Substitutions in an antibody Fv directed at an ANTAR domain-containing protein

The target, an ANTAR domain-containing protein from Hyphomicrobiales or possibly one domain of it, had this sequence: MDYAHTDDGCFDDSALLVMGVAFDDACRSLRHLSRNYQTRELLALRIVGAAIRGERDPIRLCSQATSGLHVANGAELMSA

The starting binder was an antibody Fv: VH: QVQLKESGPGLVAPSQSLSITCTVSGFSILLYGINWVRQPPGKGLEWLGMIKFFDNTLYNSALKSRLSISKDNSKSQVFLKMNSLHTDDTARYYCARGDNESIDYWGQGTTLTVSS VL: DIQMTQSPASLSASVGETVTITCRASGNVYIYLAWYQQKQGKSPQLLVYYASELADGVPSRFSGSGSGTQYSLKINSLQPEDFGSYYCQHLYGSQLTFGGGTKLEIK

In silico complex, binder last:
């Protein structure tokens, strides 16, 4: 499955904006896990998939992207 | 292997425009952000802006009116444009891979001199 | 926009000494703070991210600490290769601002 070929040709600018916000928030919530190339690829494909299905809320996009991945990172964000 | 290399004009006259190209290899600019950072001779680092996933772009607010960052995913290239150059824009310009945690790989930089 | 105040601007020290460089942010950066080393004529290199995590290959004599608005880089037992310039950067919000830098020179 090739998740790396997300492209912005199918989405308008407002969709791309919220998808980018969701990607950024997902990476921040996962911290060091987001350094992994395969993790980034998974996040991107999950966001694109949800956006194709019509999702435009960046909070829900981020939540769907990080589903099942959060457990290790939550405590560190609270300590900042 | 992650690599970034800047290519620019070297010397530009005041009031003209700058265009610098960052060519990358070893990673996808679809999945990683690219920052532009400059360093005037003998001075510190100044963050200029970043282009990220889905072409989301941030700019240094003090320079925003003069800056444009764009990319060509198919060529693995990121572009910096800066208008209305002054002699104070003389600096070494770096492109660097960065995410929301750090800037972890830097190019060697390219020198821009703005002189009459 | 969050400003970064880095101190001292310059510092002289001998091999074997321990030094501390500080960065103060004008607002909370929530440990989204990195430290970089730049040797004369070279590109910067990442030392520390997330305020306290060492980048790969960085000697354990480097350590970062802090939270909120106050952050520090400590270098124990200085080595000849540690002399150069050091910069902090916050990566919180929409302005990813560097500190003014610290030049670390041999005494």
């Amino acid at each position: 499955m090739d998740y790396a070929h997300t492209d912005d040709g199918c989405f308008d600018d407002s969709a791309l904006l919220v998808m980018g916000v969701a990607f950024d928030d997902a990476c921040r919530s996962l911290r060091h896990l987001s350094r992994n190339y395969q993790t980034r690829e998974l996040l991107a494909l999950r966001i694109v998939g949800a956006a194709i299905r019509g999702e435009r809320d960046p909070i829900r996009l981020c939540s769907q992207a990080t589903s099942g991945l959060h457990v290790a990172n939550g405590a560190e964000l609270m300590s900042a | 292997q992650v690599q970034l290399k800047e290519s620019g004009p070297g010397l530009v006259a005041p009031s003209q425009s700058l265009s610098i190209t960052c060519t990358v290899s070893g990673f996808s600019i679809l999945l990683y952000g690219i920052n532009w950072v400059r360093q005037p001779p003998g001075k510190g680092l100044e963050w200029l802006g970043m282009i990220k996933f889905f072409d989301n772009t941030l700019y240094n607010s003090a320079l925003k009116s003069r800056l444009s960052i764009s990319k060509d995913n198919s060529k693995s290239q990121v572009f910096l444009k800066m208008n209305s150059l002054h002699t104070d824009d003389t600096a070494r310009y770096y492109c660097a891979r960065g995410d929301n945690e750090s800037i972890d790989y830097w190019g060697q930089g390219t020198t821009l001199t703005v002189s009459s | 926009d969050i400003q970064m105040t880095q101190s001292p601007a310059s510092l002289s020290a001998s091999v074997g000494e321990t030094v501390t460089i500080t960065c103060r942010a004008s607002g909370n950066v929530y440990i989204y703070l990195a430290w970089y080393q730049q040797k004369q004529g070279k590109s910067p290199q990442l030392l520390v991210y997330y305020a306290s995590e060492l980048a790969d290959g960085v000697p354990s004599r480097f350590s970062g600490s802090g939270s909120g608005t106050q952050y520090s880089l400590k270098i124990n037992s200085l080595q000849p290769e540690d002399f150069g310039s050091y910069y902090c950067q916050h990566l919180y919000g929409s302005q990813l601002t560097f500190g003014g830098g610290t030049k670390l020179e041999i005494k």

The structures and binding effects described here were all computed, and experiments might show something different. H: and L: mark the binder's heavy and light chains, each numbered sequentially rather than by an antibody scheme. Residues without a prefix belong to the target.

The site was largely helical, with a hydrophobic patch that included Leu16, Met19, Phe23 and Ala44, and a more polar region formed by Asp24, Tyr37, Glu41 and the basic Arg28, Arg31, Arg35 and Arg40. In the starting model, CDR-H2 covered the hydrophobic patch and reached Asp24, while CDR-H1 lay against Tyr37 and Arg40. CDR-H3 and the light chain faced the arginines.

1. The binder bearing tryptophan in place of both H:Leu31 and H:Asp99 was predicted to underperform the starting design by a wide margin. In CDR-H1, H:Leu31 had rested against Tyr37, Arg40 and Glu41. The tryptophan kept the backbone hydrogen bond to Arg40 but traded packing against that residue for Ala44. In CDR-H3, H:Trp99 lay against Arg35, and the aspartate's salt bridge to Arg40 was gone. The pose shifted, and the H:Leu30 backbone gained a hydrogen bond to Tyr3. Either the added bulk or the lost charge pair could have been responsible.

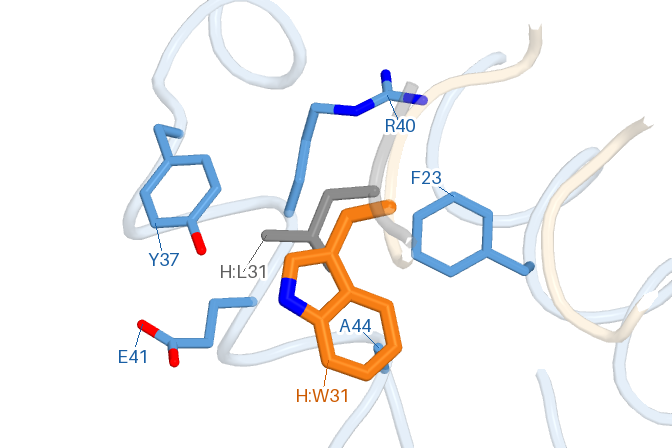
Tryptophan in place of H:Leu31, with the old side chain gray, the new one orange, and target residues including Tyr37, Arg40 and Glu41 blue. These views use one predicted model apiece and draw its polar contacts as dashes; the discussion ignores those that don't recur across predictions.

2. The predicted affinity conferred by arginine in place of H:Asn100 and phenylalanine in place of L:Tyr50 roughly equalled that of the running best, still the starting design. H:Arg100 in CDR-H3 kept the contact with Arg28 and added a salt bridge to Asp24, but its positive charge so near Arg28 may have cancelled the benefit. In CDR-L2, phenylalanine met Arg31 as tyrosine had, so that contact did not need the hydroxyl.

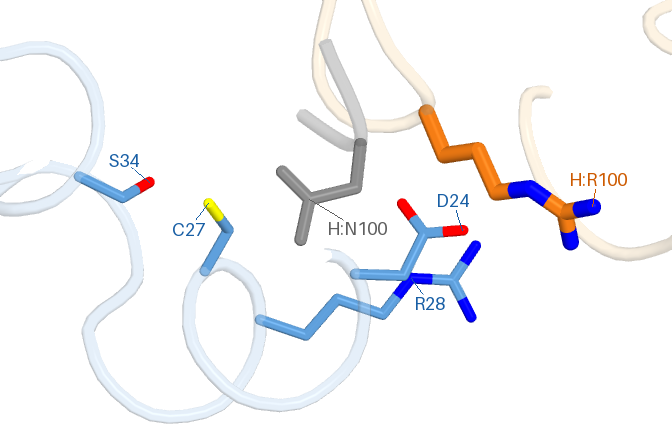
Arginine in place of H:Asn100, shown with Asp24, Cys27 and Arg28.

3. All told, the variant with proline in place of H:Leu31 was predicted to bind far more weakly than the running best. Proline still touched Tyr37 and Arg40 and preserved the backbone hydrogen bond, but it no longer reached Glu41. Leucine's reach probably mattered, and the proline ring may also have constrained the loop unfavorably.

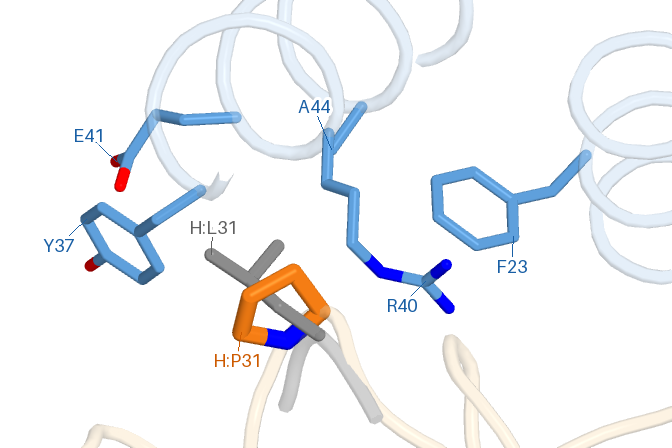
Proline in place of H:Leu31, shown with Tyr37, Arg40 and Glu41.

4. The variant with glycine in place of H:Asn56 looked, in the model, like a worse binder than the running best. This CDR-H2 asparagine had hydrogen-bonded to the Leu16 backbone and leaned on Leu17. Glycine made no lasting contact, and H:Leu31 also lost its packing against Arg40. The cost may have come from these losses or from a more flexible loop.

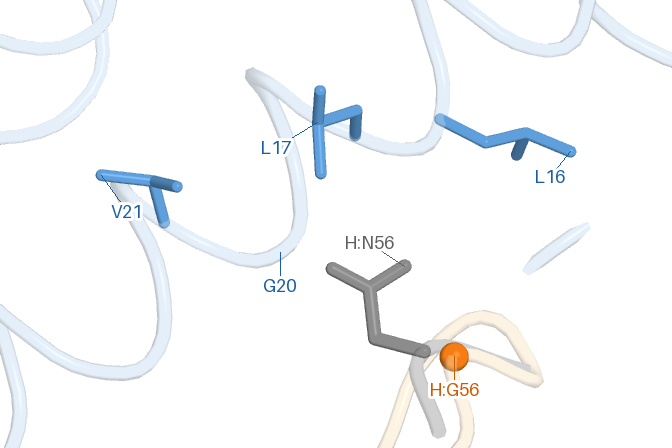
Glycine in place of H:Asn56, shown with Leu16, Leu17, Gly20 and Val21.

5. The binder bearing glycine in place of H:Leu31 and arginine in place of H:Asp55 was computed to fall far short of the running best. Glycine retained only the backbone hydrogen bond to Arg40, and the pose shifted. In CDR-H2, H:Arg55 hydrogen-bonded to the Asp7 backbone, whereas the aspartate had made no stable contact. Losing the leucine's packing seemed the likelier cause, given the proline result, although the two substitutions were not separated.

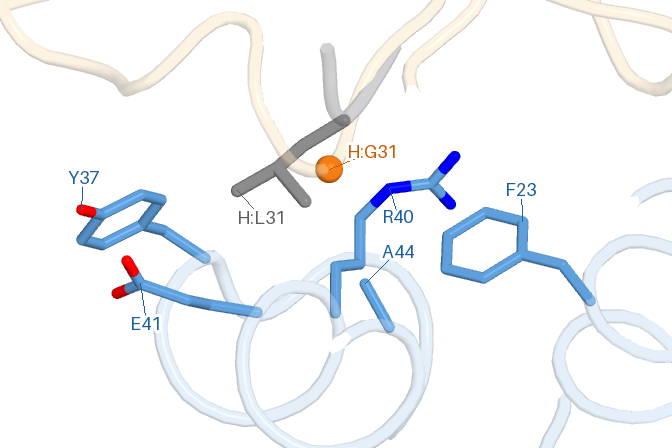
Glycine in place of H:Leu31, shown with Tyr37, Arg40 and Glu41.

6. The modelled affinity conferred by arginine in place of H:Asn56 and glutamine in place of H:Asn100 exceeded that of the running best. H:Arg56 left Leu16 and Leu17 to lie against Gly20, hydrogen-bonding to its backbone and forming a salt bridge with Asp24. H:Gln100 met Asp24 and Cys27 instead of Arg28, offering extra reach without a positive charge. New hydrogen bonds also joined H:Tyr32 to the Tyr37 backbone and H:Ser102 to Arg35. Neither substitution could be credited alone, and both were carried forward.

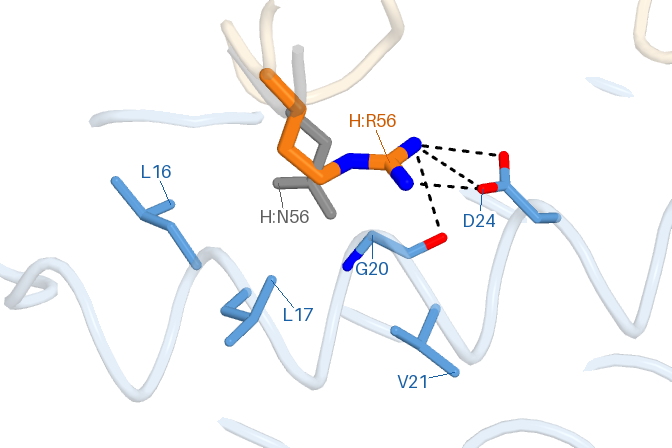
Arginine in place of H:Asn56, shown with Leu16, Leu17, Gly20 and Asp24.

7. Overall, the variant with isoleucine in place of H:Leu30 was predicted to bind more strongly, and it became the running best. This CDR-H1 position sat against Tyr3 both before and after, so the contacts did not explain the gain. Isoleucine branches closer to the backbone, which may have steadied the loop or improved the fit against the ring.

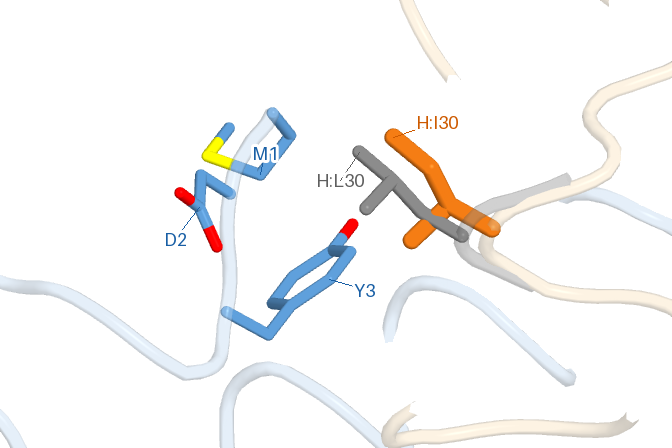
Isoleucine in place of H:Leu30, shown with Met1, Asp2 and Tyr3.

8. The variant with valine in place of H:Ile34 and alanine in place of H:Phe54 looked like a better binder than the running best in the prediction. Position H:34 in CDR-H1 had no persistent target contact with either side chain. In CDR-H2, H:Phe54 had touched Tyr3, Ala4, Leu16, Met19 and Gly20, of which alanine kept only Leu16. Nearby, H:Phe53 exchanged Tyr3 for Met19, H:Ile30 gained Ala4, and H:Arg56 lost its hydrogen bond to Gly20. Removing the ring may have let its neighbors settle better, though the valine could also have helped from within the domain. Both substitutions were kept.

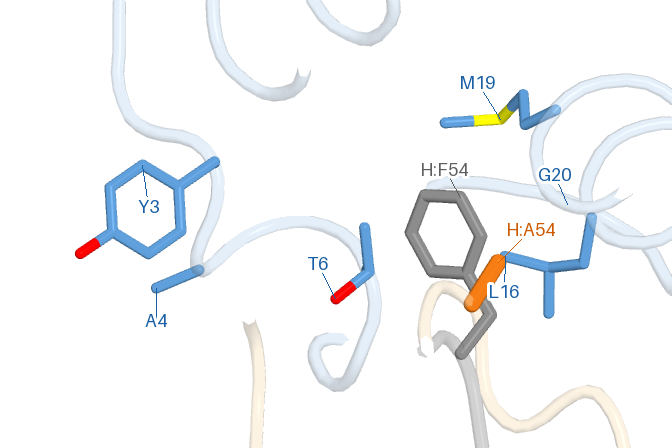
Alanine in place of H:Phe54, shown with Tyr3, Ala4, Leu16, Met19 and Gly20.

9. The binder bearing asparagine in place of H:Arg56 was predicted to perform like the running best, which stayed unchanged. The reversion removed the salt bridge to Asp24 and left only glancing contact with Leu17, Gly20 and Val21. That bridge therefore seemed dispensable in this background, perhaps because H:Lys52 already paired with Asp24.

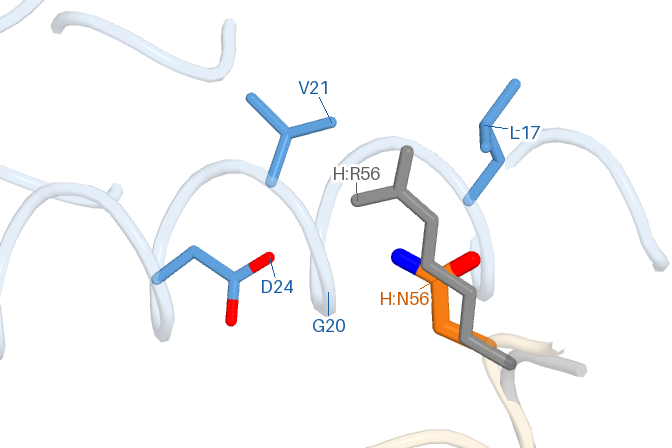
Asparagine in place of H:Arg56, shown with Leu17, Gly20, Val21 and Asp24.

10. The computed affinity conferred by aspartate in place of both L:Tyr30 and L:Ser52 about matched that of the running best. These positions, in CDR-L1 and CDR-L2, did not engage the target before or after, so the new charges were probably too far from its arginines to matter. H:Ile30 lost its contact with Ala4 at no evident cost. Neither substitution was retained.

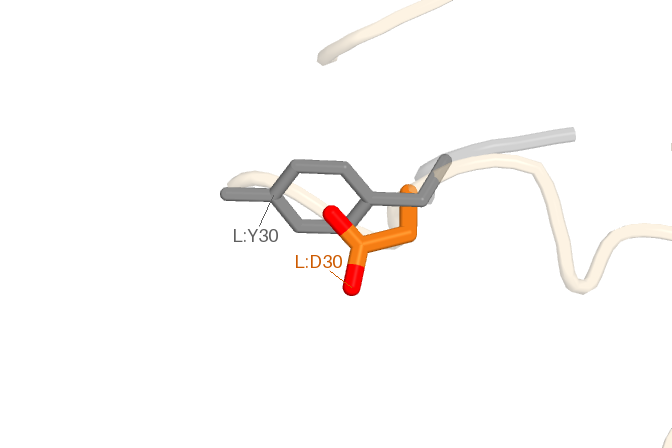
Aspartate in place of L:Tyr30, with no target residue near enough to be drawn.

11. On balance, the variant with only aspartate in place of L:Ser52 was expected to bind much as the running best did, and it was not kept. Like the serine, the aspartate found no stable partner on the target. This made it unlikely that the previous pair had concealed opposing effects.

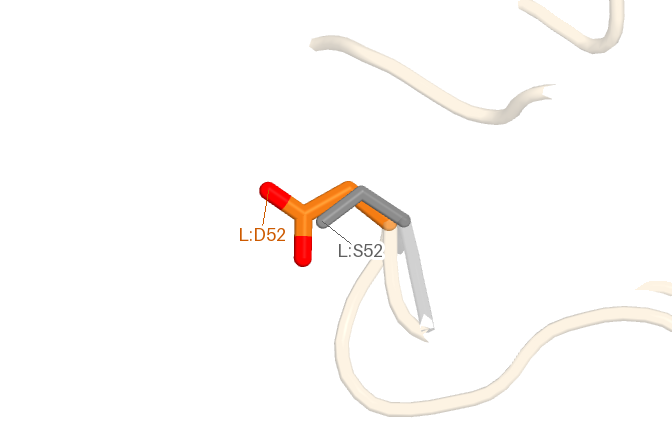
Aspartate in place of L:Ser52, with no target residue within drawing range.

12. The variant with proline in place of H:Gly33 and aspartate in place of L:Tyr30 looked, as modelled, like neither a better nor a worse binder than the running best. In CDR-H1, proline grazed Arg40 where glycine had made no firm contact, while L:Asp30 stayed clear of the target. H:Asp99 switched its salt bridge from Arg40 to Arg35, and H:Glu101 lost its own bridge to Arg35. New hydrogen bonds from H:Arg56 to the Gly20 backbone and from H:Gln100 to Asp24 may have compensated. The running best stood.

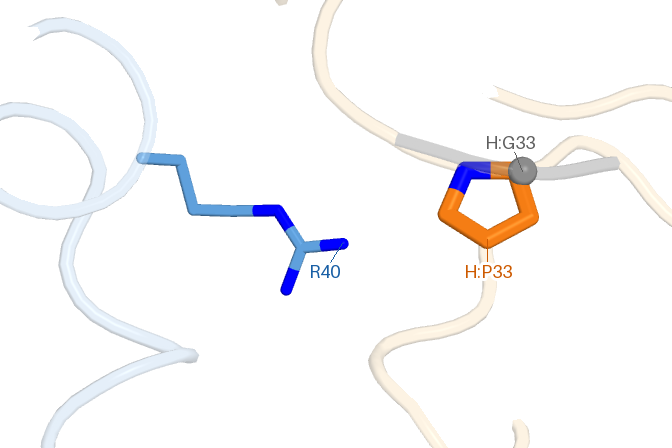
Proline in place of H:Gly33, shown with Arg40.

13. The binder bearing arginine in place of H:Tyr32 and histidine in place of L:Tyr50 was predicted to underperform the running best severely. H:Tyr32 in CDR-H1 had lain against Tyr37 and Arg40 and hydrogen-bonded to the backbones of Arg35 and Tyr37. Arginine kept the Arg35 bond but lost Tyr37, lying instead against Arg35 and Arg40, where its charge was probably repelled. L:His50 only brushed Arg31, on which the tyrosine had rested. H:Ser102 and H:Asp104 also lost their hold on Arg35, and H:Gln100 moved from Cys27 to Asp24 and Arg28. Either substitution could have contributed.

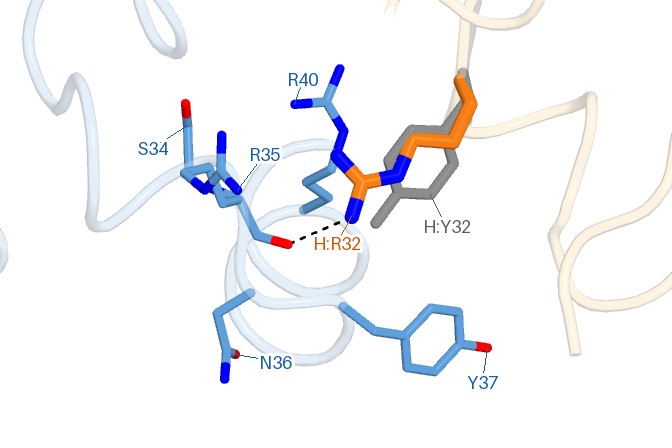
Arginine in place of H:Tyr32, shown with Arg35, Tyr37 and Arg40.

14. The predicted affinity conferred by proline in place of H:Gly33 alone was level with that of the running best, and the substitution was not adopted. Proline again just reached Arg40, H:Asp99 again turned from Arg40 to Arg35, and H:Glu101 lost its bridge. H:Gln100 gained hydrogen bonds to Asp24 and Arg40. Proline thus appeared sufficient to rearrange this polar network into a roughly equivalent one.

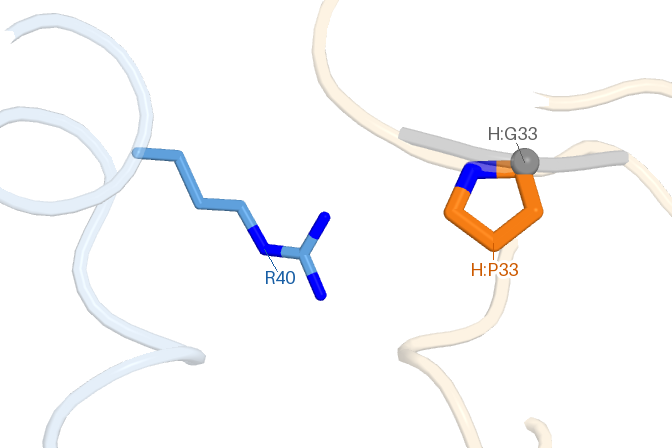
Proline in place of H:Gly33 as a single substitution, shown with Arg40.

15. All told, the variant with lysine in place of H:Leu31 was computed to bind far more weakly than the running best. The leucine had nestled among Tyr3, Tyr37, Arg40 and Glu41, but the lysine variant could not be placed reliably on the target, leaving no new contacts to interpret. A positive charge beside Arg40 plausibly suited this spot poorly, even with Glu41 nearby.

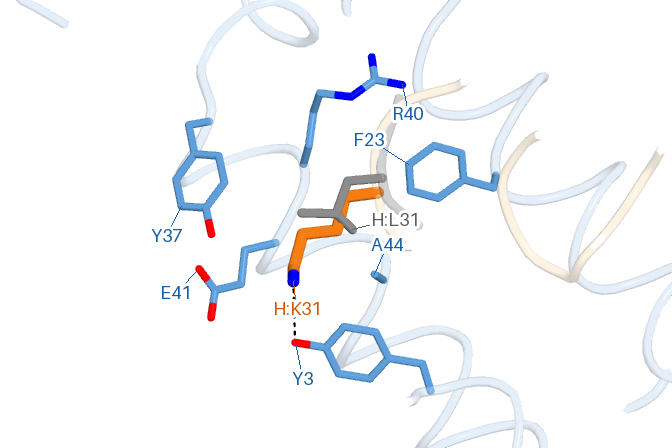
Lysine in place of H:Leu31, shown with Tyr3, Tyr37, Arg40 and Glu41.

16. The variant with leucine in place of H:Phe53 and methionine in place of H:Glu101 looked like a much worse binder than the running best in the model. The CDR-H2 phenylalanine had spanned Thr6, Met19, Phe23 and Ala44, whereas leucine reached only Phe23. In CDR-H3, methionine lay against Arg31, and Arg35 lost both the glutamate's salt bridge and its hydrogen bond with H:Ser102. Elsewhere, H:Ile30 moved from Ala4 to Met1, H:Arg56 regained its bond to Gly20, and H:Gln100 touched Arg28. Thinner hydrophobic cover, a looser grip on Arg35, or both could account for the drop.

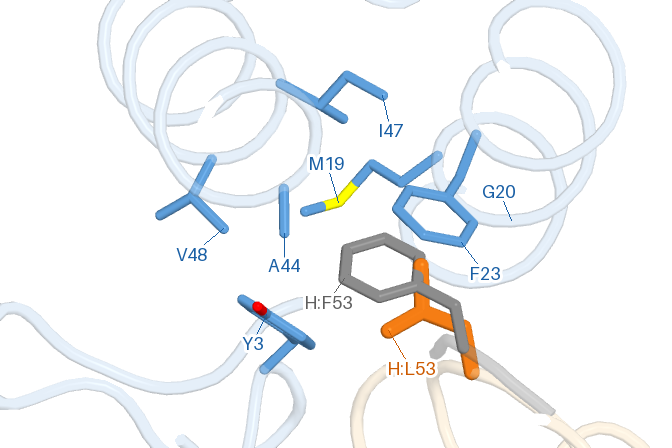
Leucine in place of H:Phe53, shown with target residues including Met19, Phe23 and Ala44.

The best design overall was variant 8, which differed from the start by H:Ile30, H:Val34, H:Ala54, H:Arg56 and H:Gln100. It was predicted to bind far better than the starting design, and its interface was modelled with confidence.

Its sequence was: VH: QVQLKESGPGLVAPSQSLSITCTVSGFSIILYGVNWVRQPPGKGLEWLGMIKFADRTLYNSALKSRLSISKDNSKSQVFLKMNSLHTDDTARYYCARGDQESIDYWGQGTTLTVSS VL: DIQMTQSPASLSASVGETVTITCRASGNVYIYLAWYQQKQGKSPQLLVYYASELADGVPSRFSGSGSGTQYSLKINSLQPEDFGSYYCQHLYGSQLTFGGGTKLEIK

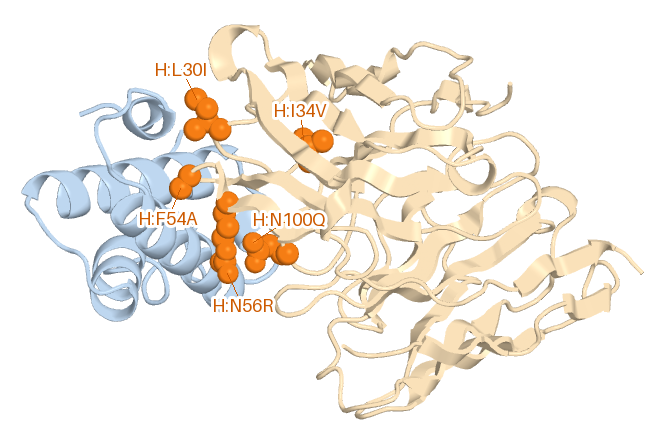
The whole final complex, with the target pale blue, the binder pale orange, and the side chains that differ from the start as orange spheres.

Against this target, the predictions favored a closely fitted CDR-H1, with isoleucine at H:30 against Tyr3, leucine at H:31 among Tyr3, Tyr37, Arg40 and Glu41, and tyrosine at H:32 against Tyr37 and Arg40. The case for a medium-sized aliphatic side chain at H:31 was the clearest, since proline and lysine each sharply lowered predicted binding, as did the paired substitutions that included tryptophan or glycine. Over the hydrophobic patch, the favored arrangement was an aromatic ring at H:53 beside a small residue at H:54, although both inferences rested on paired substitutions.

In the polar region, the predictions favored complementary charge. H:Lys52 paired with Asp24, the acidic H:Asp99, H:Glu101 and H:Asp104 faced Arg40 and Arg35, and a neutral glutamine sat at H:100. Light-chain tyrosines L:Tyr32, L:Tyr49, L:Tyr50 and L:Tyr92 lay against the target's arginines. H:56 accepted arginine or asparagine, whereas glycine fared worse, and acidic residues outside the contact surface brought no predicted gain. The models argued mainly against disturbing H:Leu31 and, less directly, against placing positive charge beside Arg40 or stripping Arg35 of its partners.